Designing a nanobody against a Streptomyces TraR/DksA family transcriptional regulator

Target sequence: MIMDSPHPEHPPHELSVQQARQWLAREREALQAQLADAERGDQWSESTLLATRTASAQELLTEIDQAAQRLEDGVFGTCERCEKDIPVERLEIRPYVRFCVSCQGLPA

Starting nanobody (both chains are numbered sequentially, not by an antibody scheme): EVQLVESGGGLVQTGDSLRLSCAASGSTISSGVSAWFRQAPGKQRELVARVISADITYYADFAKVRFTISRDTAKQTVYLQMSSLRPEDTAVYYCAVSYKGQDYWGQGTQVTVSS

In silico complex, binder last:
Amino acid sequence: MIMDSPHPEHPPHELSVQQARQWLAREREALQAQLADAERGDQWSESTLLATRTASAQELLTEIDQAAQRLEDGVFGTCERCEKDIPVERLEIRPYVRFCVSCQGLPA
Amino acid sequence: EVQLVESGGGLVQTGDSLRLSCAASGSTISSGVSAWFRQAPGKQRELVARVISADITYYADFAKVRFTISRDTAKQTVYLQMSSLRPEDTAVYYCAVSYKGQDYWGQGTQVTVSS
């Protein structure tokens, strides 16, 4: 062994294509379930808040579908601007992120 | 600058409930992703739950029934309510947020569940 790492625990392992596909499918399922509940109108009385949540969920579904397409195209986890790998920690927080930290915030 | 401070961990018994808190300093939690991860000794870190814009939530299979993630935008705090705790829930729990394209991680809070 292997000397101690400066970090108290190892960084997250490499994200496989199969793991990424499972993550995106579960996120999609969760969003679809929340949209189905909102469309039934069985949650609460405020229609404006419901409309805002529905629009946000639909926007996120679009982002997830686009990430799934990147996965099938073989470019998932690669920054769309500089083409370097996006750190797994960043993808674990948000699997549909398109840019690495260095390229984040730049206009498209 | 965002700093995340987890609290609420500790030693509890099987079956207990525990609420973890993650306070964000000088930033907003409302506009991005907030998440809880955990890492048990000798295991890889794993997602527990995440909440996304408009309070859309996702849970790992082991957490779906027993854990609830939420956030209070007025207090800039993310919570993880844990119920029916089991010894296999023993881990360091980490808060993570994505804000303005930056990722932030807390230092972790230890949860130990005795049999």
């Amino acid at each position: 062994m292997i000397m101690d790492s400066p970090h108290p625990e190892h960084p997250p392992h490499e994200l496989s294509v199969q793991q990424a596909r499972q993550w995106l499918a579960r996120e999609r399922e969760a969003l679809q379930a929340q949209l189905a509940d909102a469309e039934r109108g069985d949650q609460w009385s405020e229609s404006t808040l419901l409309a805002t949540r529905t629009a946000s969920a639909q926007e996120l579904l679009t982002e997830i579908d686009q990430a799934a397409q990147r996965l099938e195209d073989g470019v998932f986890g690669t920054c769309e601007r500089c083409e370097k790998d996006i750190p797994v920690e960043r993808l674990e927080i948000r699997p549909y992120v398109r840019f690495c930290v260095s390229c984040q915030g730049l206009p498209a | 600058e965002v700093q995340l401070v987890e609290s609420g961990g500790g030693l509890v018994q099987t079956g207990d409930s525990l609420r973890l808190s993650c306070a964000a300093s000088g930033s907003t939690i409302s506009s991005g992703v907030s998440a809880w991860f955990r890492q048990a000794p000798g295991k890889q870190r794993e997602l527990v739950a995440r909440v996304i814009s408009a309070d859309i939530t996702y849970y790992a299979d082991f957490a779906k029934v027993r854990f609830t993630i939420s956030r209070d935008t007025a207090k800039q705090t993310v919570y993880l309510q844990m119920s029916s705790l089991r010894p296999e829930d023993t881990a360091v729990y980490y808060c993570a947020v994505s804000y303005k394209g930056q990722d932030y991680w807390g230092q972790g809070t230890q949860v130990t569940v005795s049999s």

All structures and binding effects here are computed rather than measured, and may be mistaken.

Is binding impaired by I56R + D103Y?

Result: Yes, it is predicted to be severely impaired, and the variant cannot be placed reliably on the target. In the starting design, CDR2 Ile56 rests against target Leu31, Gln34 and Ala57, while CDR3 Asp103 forms a salt bridge with target Arg90. Putting a charge on a mostly nonpolar patch and removing an ion pair could each be costly.

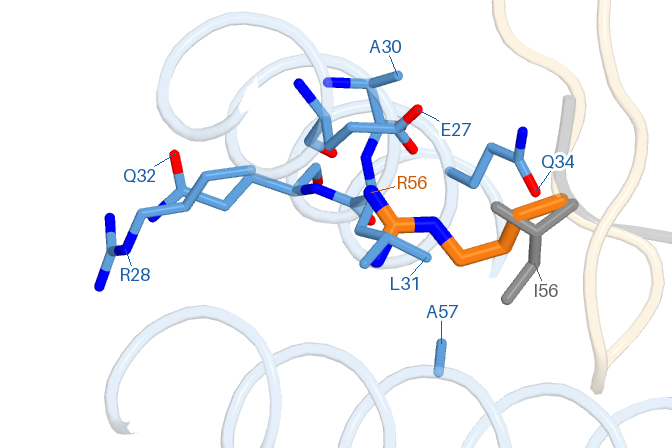
I56R on the starting pose near target Leu31, Gln34 and Ala57, with the old side chain gray, the new one orange and target residues blue. Here and below, any dashes link polar atoms that lie close in one sampled model; a bond that most other predictions lack is treated as absent in the text.

With R50W + G101Y, is binding tightened or loosened?

Result: Loosened, according to the prediction, with no dependable pose. CDR2 Arg50 normally pairs with target Glu27 and hydrogen-bonds to the backbone of target Glu92 and Ile93, a network tryptophan is unlikely to reproduce. Tyrosine may also crowd the spot where the backbone of CDR3 Gly101 bonds to target Arg90.

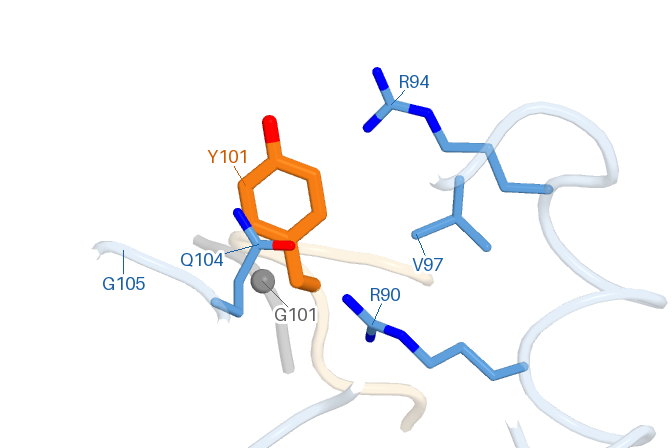
G101Y on the starting pose near target Arg90, Arg94 and Gln104.

Compare S31T + Y58E + S98N with the starting design: which binds more tightly?

Result: The variant is predicted to, and it becomes the current lead. In CDR2, Tyr58 lay against target Arg26 and Glu27; Glu58 forms a salt bridge with Arg26 and a hydrogen bond with target Trp23. In CDR3, Ser98 only grazed target Ile93, whereas Asn98 hydrogen-bonds to target Arg94. CDR1 position 31 makes no lasting contact either way. The new polar pairs plausibly help, but the whole pose also shifts, so no single mutation can claim the gain.

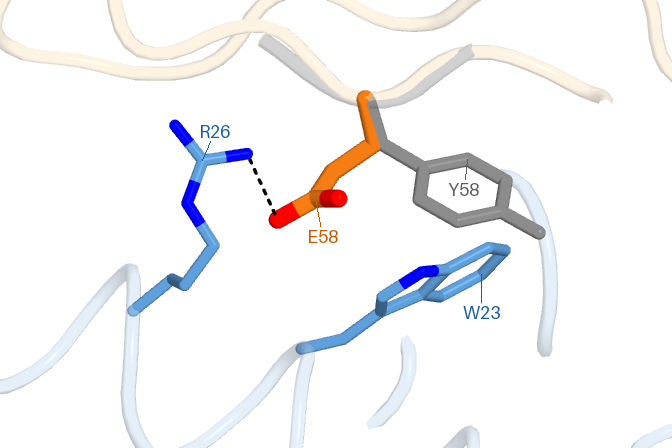
Y58E beside target Trp23 and Arg26, with the old binder laid onto the new pose.

If I56V + A96S + V97I were built, would it beat the current lead?

Result: Probably not; it is expected to fall far short, and no convincing pose emerges. In the lead, Ile56 touches target Arg26 and Ala30, while CDR3 Ala96 sits against target Ile93 and Val97 just brushes it. Valine shortens one nonpolar contact and serine makes another polar, which may explain the loss.

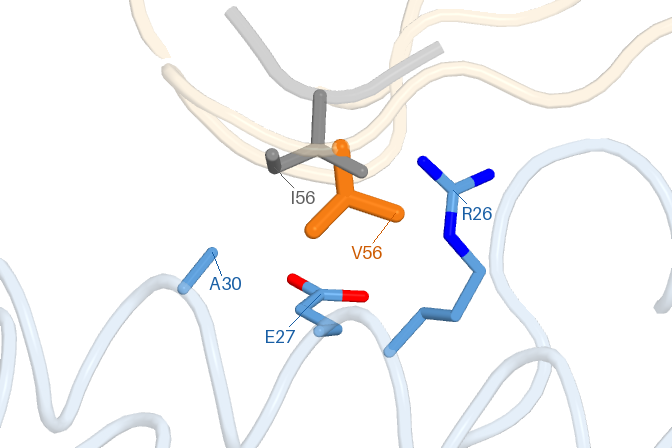
I56V on the lead's pose near target Arg26, Glu27 and Ala30.

Is binding impaired by S53G + G101S + D103N?

Result: Yes, heavily in the prediction, which leaves the pose uncertain. CDR2 Ser53 has only a glancing contact with target Leu60, but binder Gly101 and Asp103 both hold target Arg90. Asparagine keeps the shape of aspartate without its charge, so the lost salt bridge is a reasonable suspect.

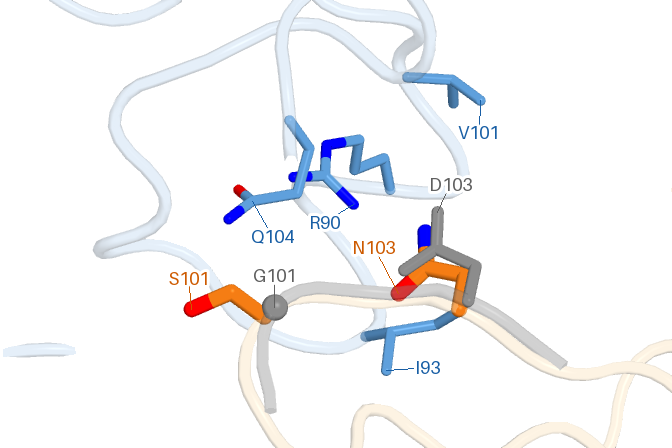
D103N and G101S on the lead's pose near target Arg90, Ile93 and Gln104.

With T57N + E58N + N98K, is binding tightened or loosened?

Result: Greatly loosened, by the look of the model, with no reliable placement. In the lead, the backbone of CDR2 Thr57 and the side chain of Glu58 both engage target Arg26. Asn58 cannot keep the salt bridge, and Lys98 would bring a positive charge toward target Arg94, where asparagine made a hydrogen bond.

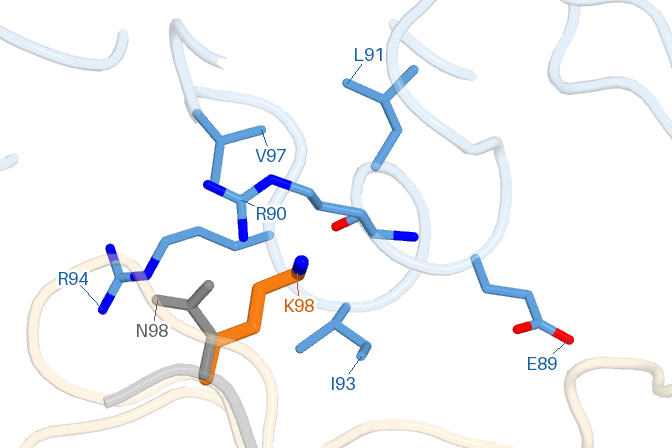
N98K on the lead's pose near target Arg90, Ile93 and Arg94.

Which binds more tightly, E58Y + N98Y + Q102R or the current lead?

Result: The lead does, as modelled. Tyr58 hydrogen-bonds to target Arg26 but gives up the salt bridge and the bond to target Trp23. Tyr98 lies against target Arg94 and Val97 without asparagine's hydrogen bond. CDR3 Gln102 touched target Gln104, while Arg102 only skims target Arg90 and Val101. The pose shifts, and the rings apparently fail to make up for the lost polar contacts.

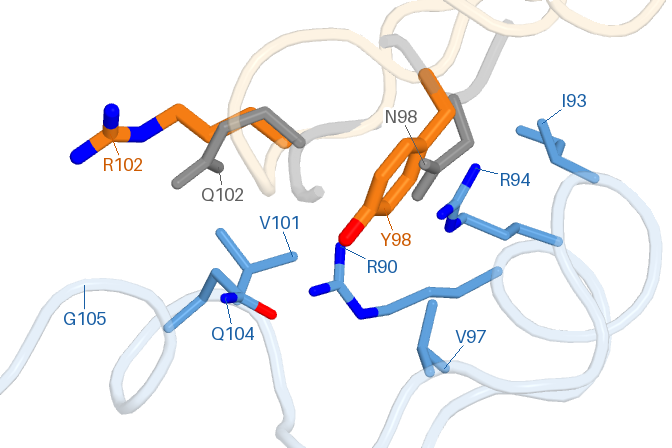
N98Y and Q102R near target Arg90, Arg94, Val97 and Gln104.

Assuming V33L + R50M + A54I + G101A were built, would it outdo the current lead?

Result: Probably not; predicted binding is much weaker and the pose is unresolved. Methionine cannot supply Arg50's hydrogen bonds to the backbone of target Glu92 and Ile93. The other mutations add bulk where CDR1 Val33 meets target Ile93, CDR2 Ala54 grazes target Ala30 and Gln34, and Gly101 binds target Arg90. Any of these could contribute.

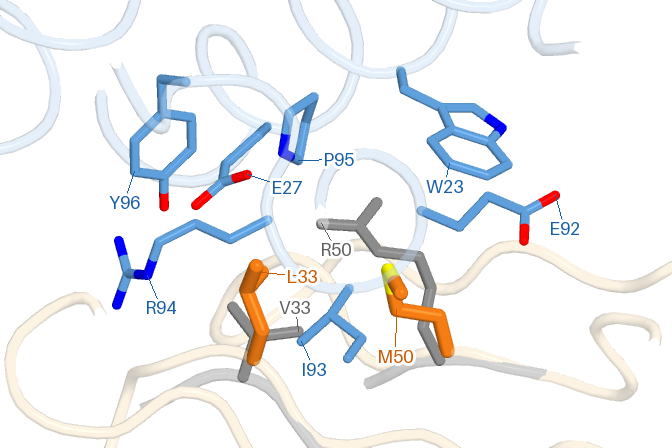
R50M and V33L on the lead's pose near target Trp23, Glu92 and Ile93.

Is binding impaired by V33A + R50K + N98M + G101Q?

Result: Yes, it is predicted to be impaired. Lys50 keeps the bonds to the target backbone and pairs with target Glu27, while position 33 moves from target Ile93 to Arg94. Met98 touches more of the target but loses the hydrogen bond to Arg94, and Gln101 trades the backbone bond with target Arg90 for contact with target Gln104. Broader packing seems a poor substitute for these bonds.

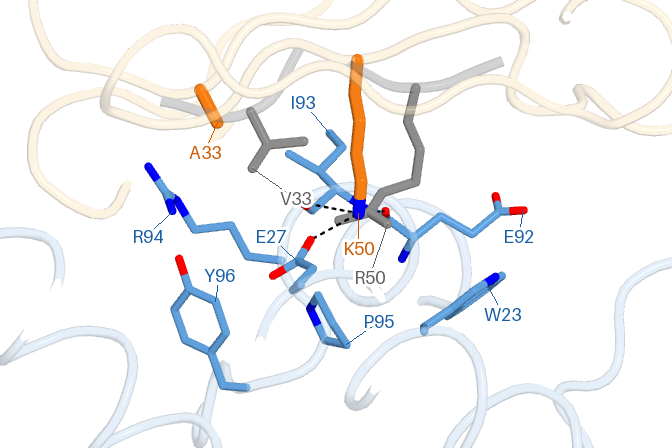
R50K and V33A near target Glu27, Glu92, Ile93 and Arg94.

With T57I + A96L + K100R + G101P, is binding tightened or loosened?

Result: Sharply loosened in the prediction, with no trustworthy pose. Proline restricts the backbone at position 101, where glycine bonds to target Arg90, and leucine may be too large for Ala96's place against target Ile93. The roles of the changes at Thr57, beside target Arg26, and CDR3 Lys100, at the edge of target Gln104, are unclear.

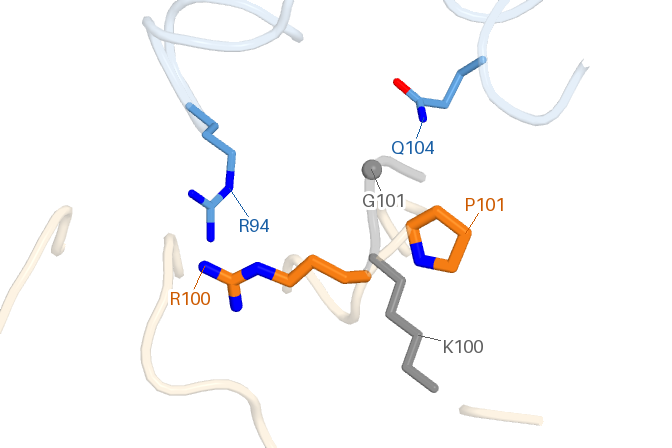
K100R and G101P on the lead's pose near target Arg94 and Gln104.

Compare S30T + S53Q + Y99L + Q102T with the current lead: which binds more tightly?

Result: The variant, by a wide predicted margin, and it takes over as the lead. Ser53 hardly reached target Leu60, but the longer Gln53 hydrogen-bonds to the backbone of target Arg53 and rests on target Ala57. Binder positions 30 and 99 make no steady contact, and Thr102 touches target Gln104 less than glutamine did. Elsewhere Arg50 gains a hydrogen bond to target Tyr96, while Glu58 loses its bond to target Trp23. Gln53 is the likeliest contributor, though it is not tested alone.

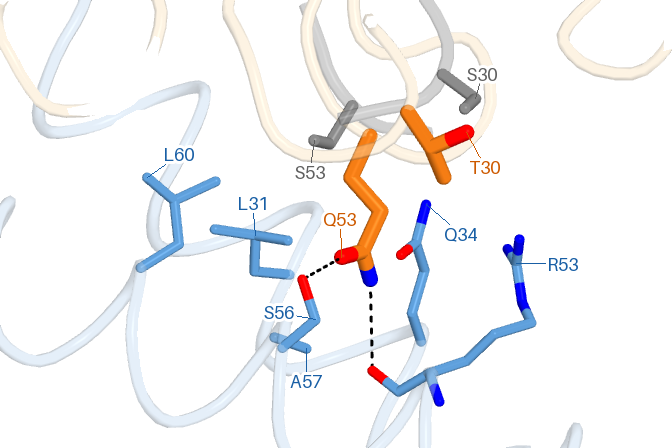
S53Q and S30T, with target Gln34, Arg53, Ala57 and Leu60.

If I56L + T57L were built, would it beat the current lead?

Result: Probably not; it is computed to be far weaker. Ile56 now fits against target Glu27, Ala30 and Leu31, whereas Leu56 touches only target Arg26. Leu57 loses the backbone bond to Arg26, and the new bonds from Gln53 and Arg50 disappear too. Leucine is as hydrophobic as isoleucine, so shape may be what counts on this helix.

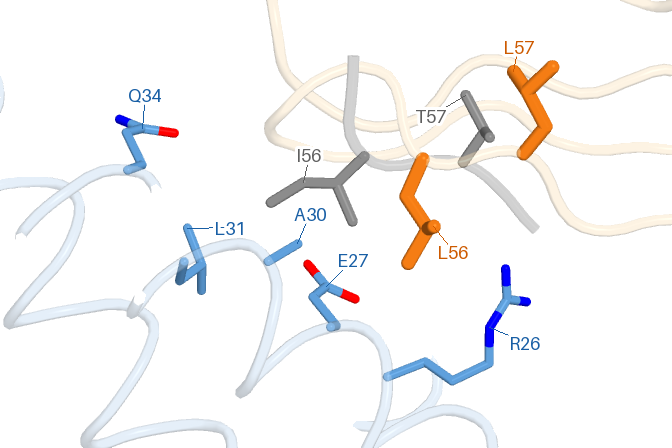
I56L and T57L near target Arg26, Glu27, Ala30 and Leu31.

Is binding impaired by G32S + K100Q?

Result: Yes, the model has it impaired. CDR1 Gly32 only brushed target Arg94, and Ser32 makes no steady contact; position 100 stays at the fringe near target Gln104. These local changes explain little. The cost may be indirect, since Arg50 loses its contacts with target Pro95 and Tyr96.

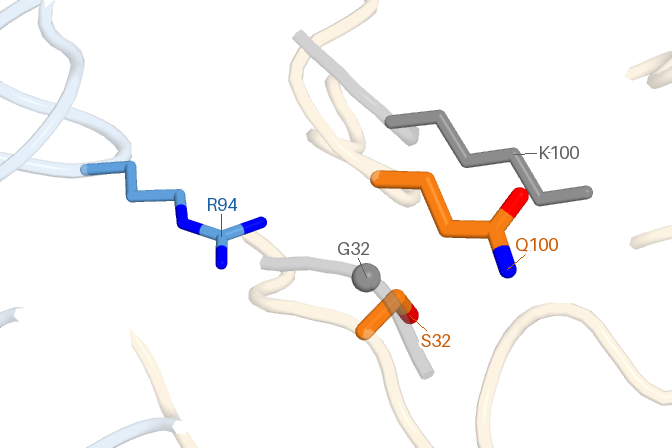
K100Q and G32S, with target Arg94.

With G32S + A54D, is binding tightened or loosened?

Result: Tightened, by the look of the prediction, making this the current lead. Ser32 grazes target Arg94 as glycine did. Asp54 gives up alanine's backbone bond to target Gln34 and only brushes target Arg53, although their charges are complementary. The clearer gains lie elsewhere: Glu58 bonds to target Trp23 again, and Asn98 bonds to target Arg94 through both backbone and side chain. Because G32S also appears in the preceding, weaker variant, its effect evidently does not decide the outcome alone.

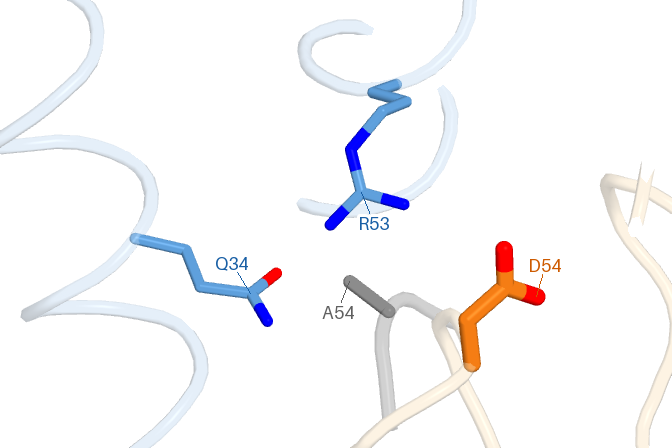
A54D near target Gln34 and Arg53.

Which binds more tightly, Q53I + E58Y or the current lead?

Result: The lead, and by a large predicted margin. Its Gln53 hydrogen-bonds to target Gln34, Ser56 and the backbone of Arg53. Ile53 keeps the packing on target Leu31 and Leu60 but makes none of those bonds. Tyr58 still touches target Trp23, losing both the hydrogen bond to it and the salt bridge with target Arg26. These sites appear to need polar partners as well as packing.

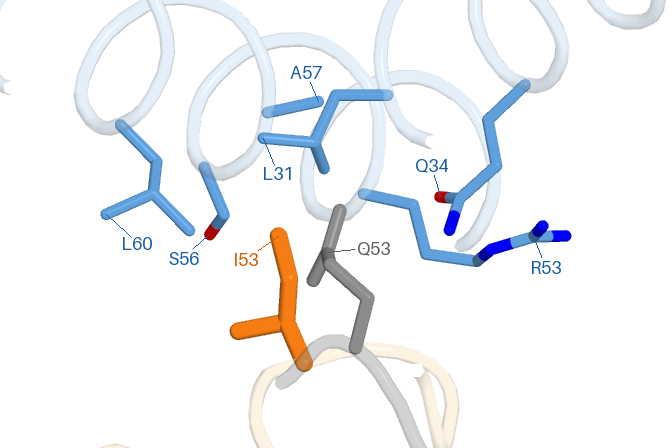
Q53I among target Leu31, Gln34, Arg53, Ser56 and Leu60.

Assuming T31V + I52L + D54F + G101P were built, would it beat the current lead?

Result: Probably not; it is expected to trail badly. Phe54 spreads across the target helices, including Leu31, Gln34 and Ala57. However, CDR2 Leu52 loses isoleucine's contacts with target Leu31 and Leu60, Pro101 loses the bond to target Arg90, and Val31 loses threonine's faint contacts. Arg50 also releases target Glu92 and Tyr96. The ring's added surface apparently cannot offset all this.

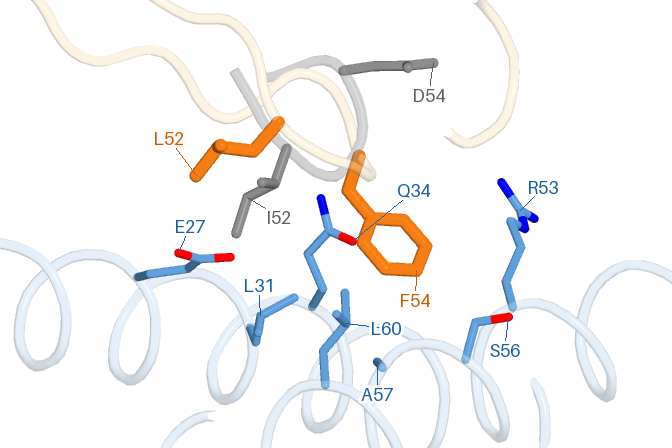
D54F and I52L near target Glu27, Leu31, Gln34, Ala57 and Leu60.

Is binding impaired by A96L + D103T?

Result: Yes, strongly in the prediction, and no pose is convincing. Threonine cannot maintain Asp103's salt bridge with target Arg90, and leucine may again overfill the space where Ala96 meets target Ile93.

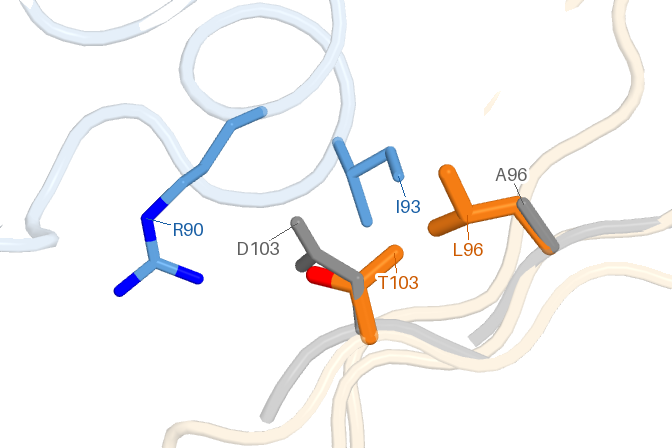
D103T and A96L on the lead's pose near target Arg90 and Ile93.

With N98P + D103M, is binding tightened or loosened?

Result: Much loosened, as computed, with the placement in doubt. Proline lacks both the side-chain amide and the backbone NH of Asn98, which holds target Arg94, and methionine offers target Arg90 no counter-charge. CDR3 probably loses its grip on both arginines.

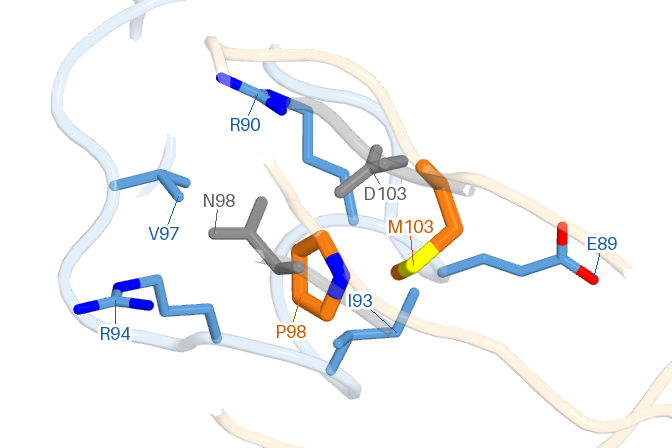
N98P and D103M on the lead's pose near target Arg90, Ile93 and Arg94.

The best design overall carries S30T + S31T + G32S + S53Q + A54D + Y58E + S98N + Y99L + Q102T. It has a confidently modelled interface and is predicted to bind far better than the starting nanobody.

Final sequence: EVQLVESGGGLVQTGDSLRLSCAASGSTITTSVSAWFRQAPGKQRELVARVIQDDITEYADFAKVRFTISRDTAKQTVYLQMSSLRPEDTAVYYCAVNLKGTDYWGQGTQVTVSS

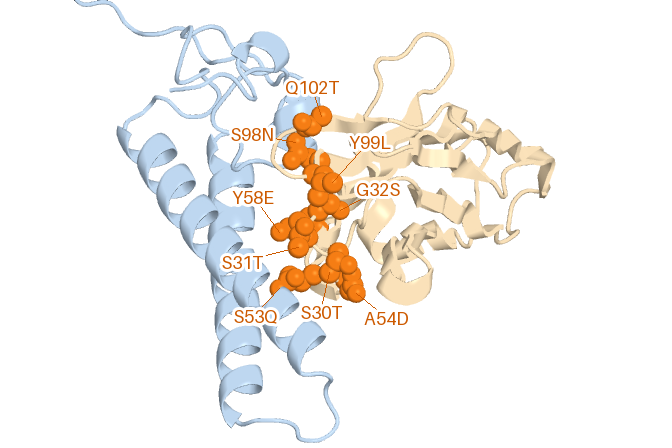
The final complex, with the target pale blue, the binder pale orange and the side chains that differ from the start as orange spheres.

What does this target want from a binder? The predictions favor a nonpolar center surrounded by specific polar contacts. Target Ile93 is cradled by binder Val33, Ala96 and the framework aromatics Phe37 and Trp105, while framework Arg45 pairs with target Glu89. Binder Arg50 links target Glu27 with the Glu92 to Tyr96 stretch. In CDR3, the models favor an acid at 103 and glycine at 101 for target Arg90, and asparagine at 98 for target Arg94.

Along the target helices, they favor isoleucines at binder positions 52 and 56 around target Leu31, glutamine at 53 to reach target Gln34, Arg53 and Ser56, and Thr57 with an acid at 58 for target Arg26 and Trp23.

The predictions disfavor neutralizing Glu58 or Asp103, replacing Arg50, Ile56 or Gly101, enlarging Ala96, and trading the hydrogen bonds at 53 and 98 for hydrophobic bulk. Since every variant combines mutations, these preferences are inferred from recurring patterns rather than established one position at a time.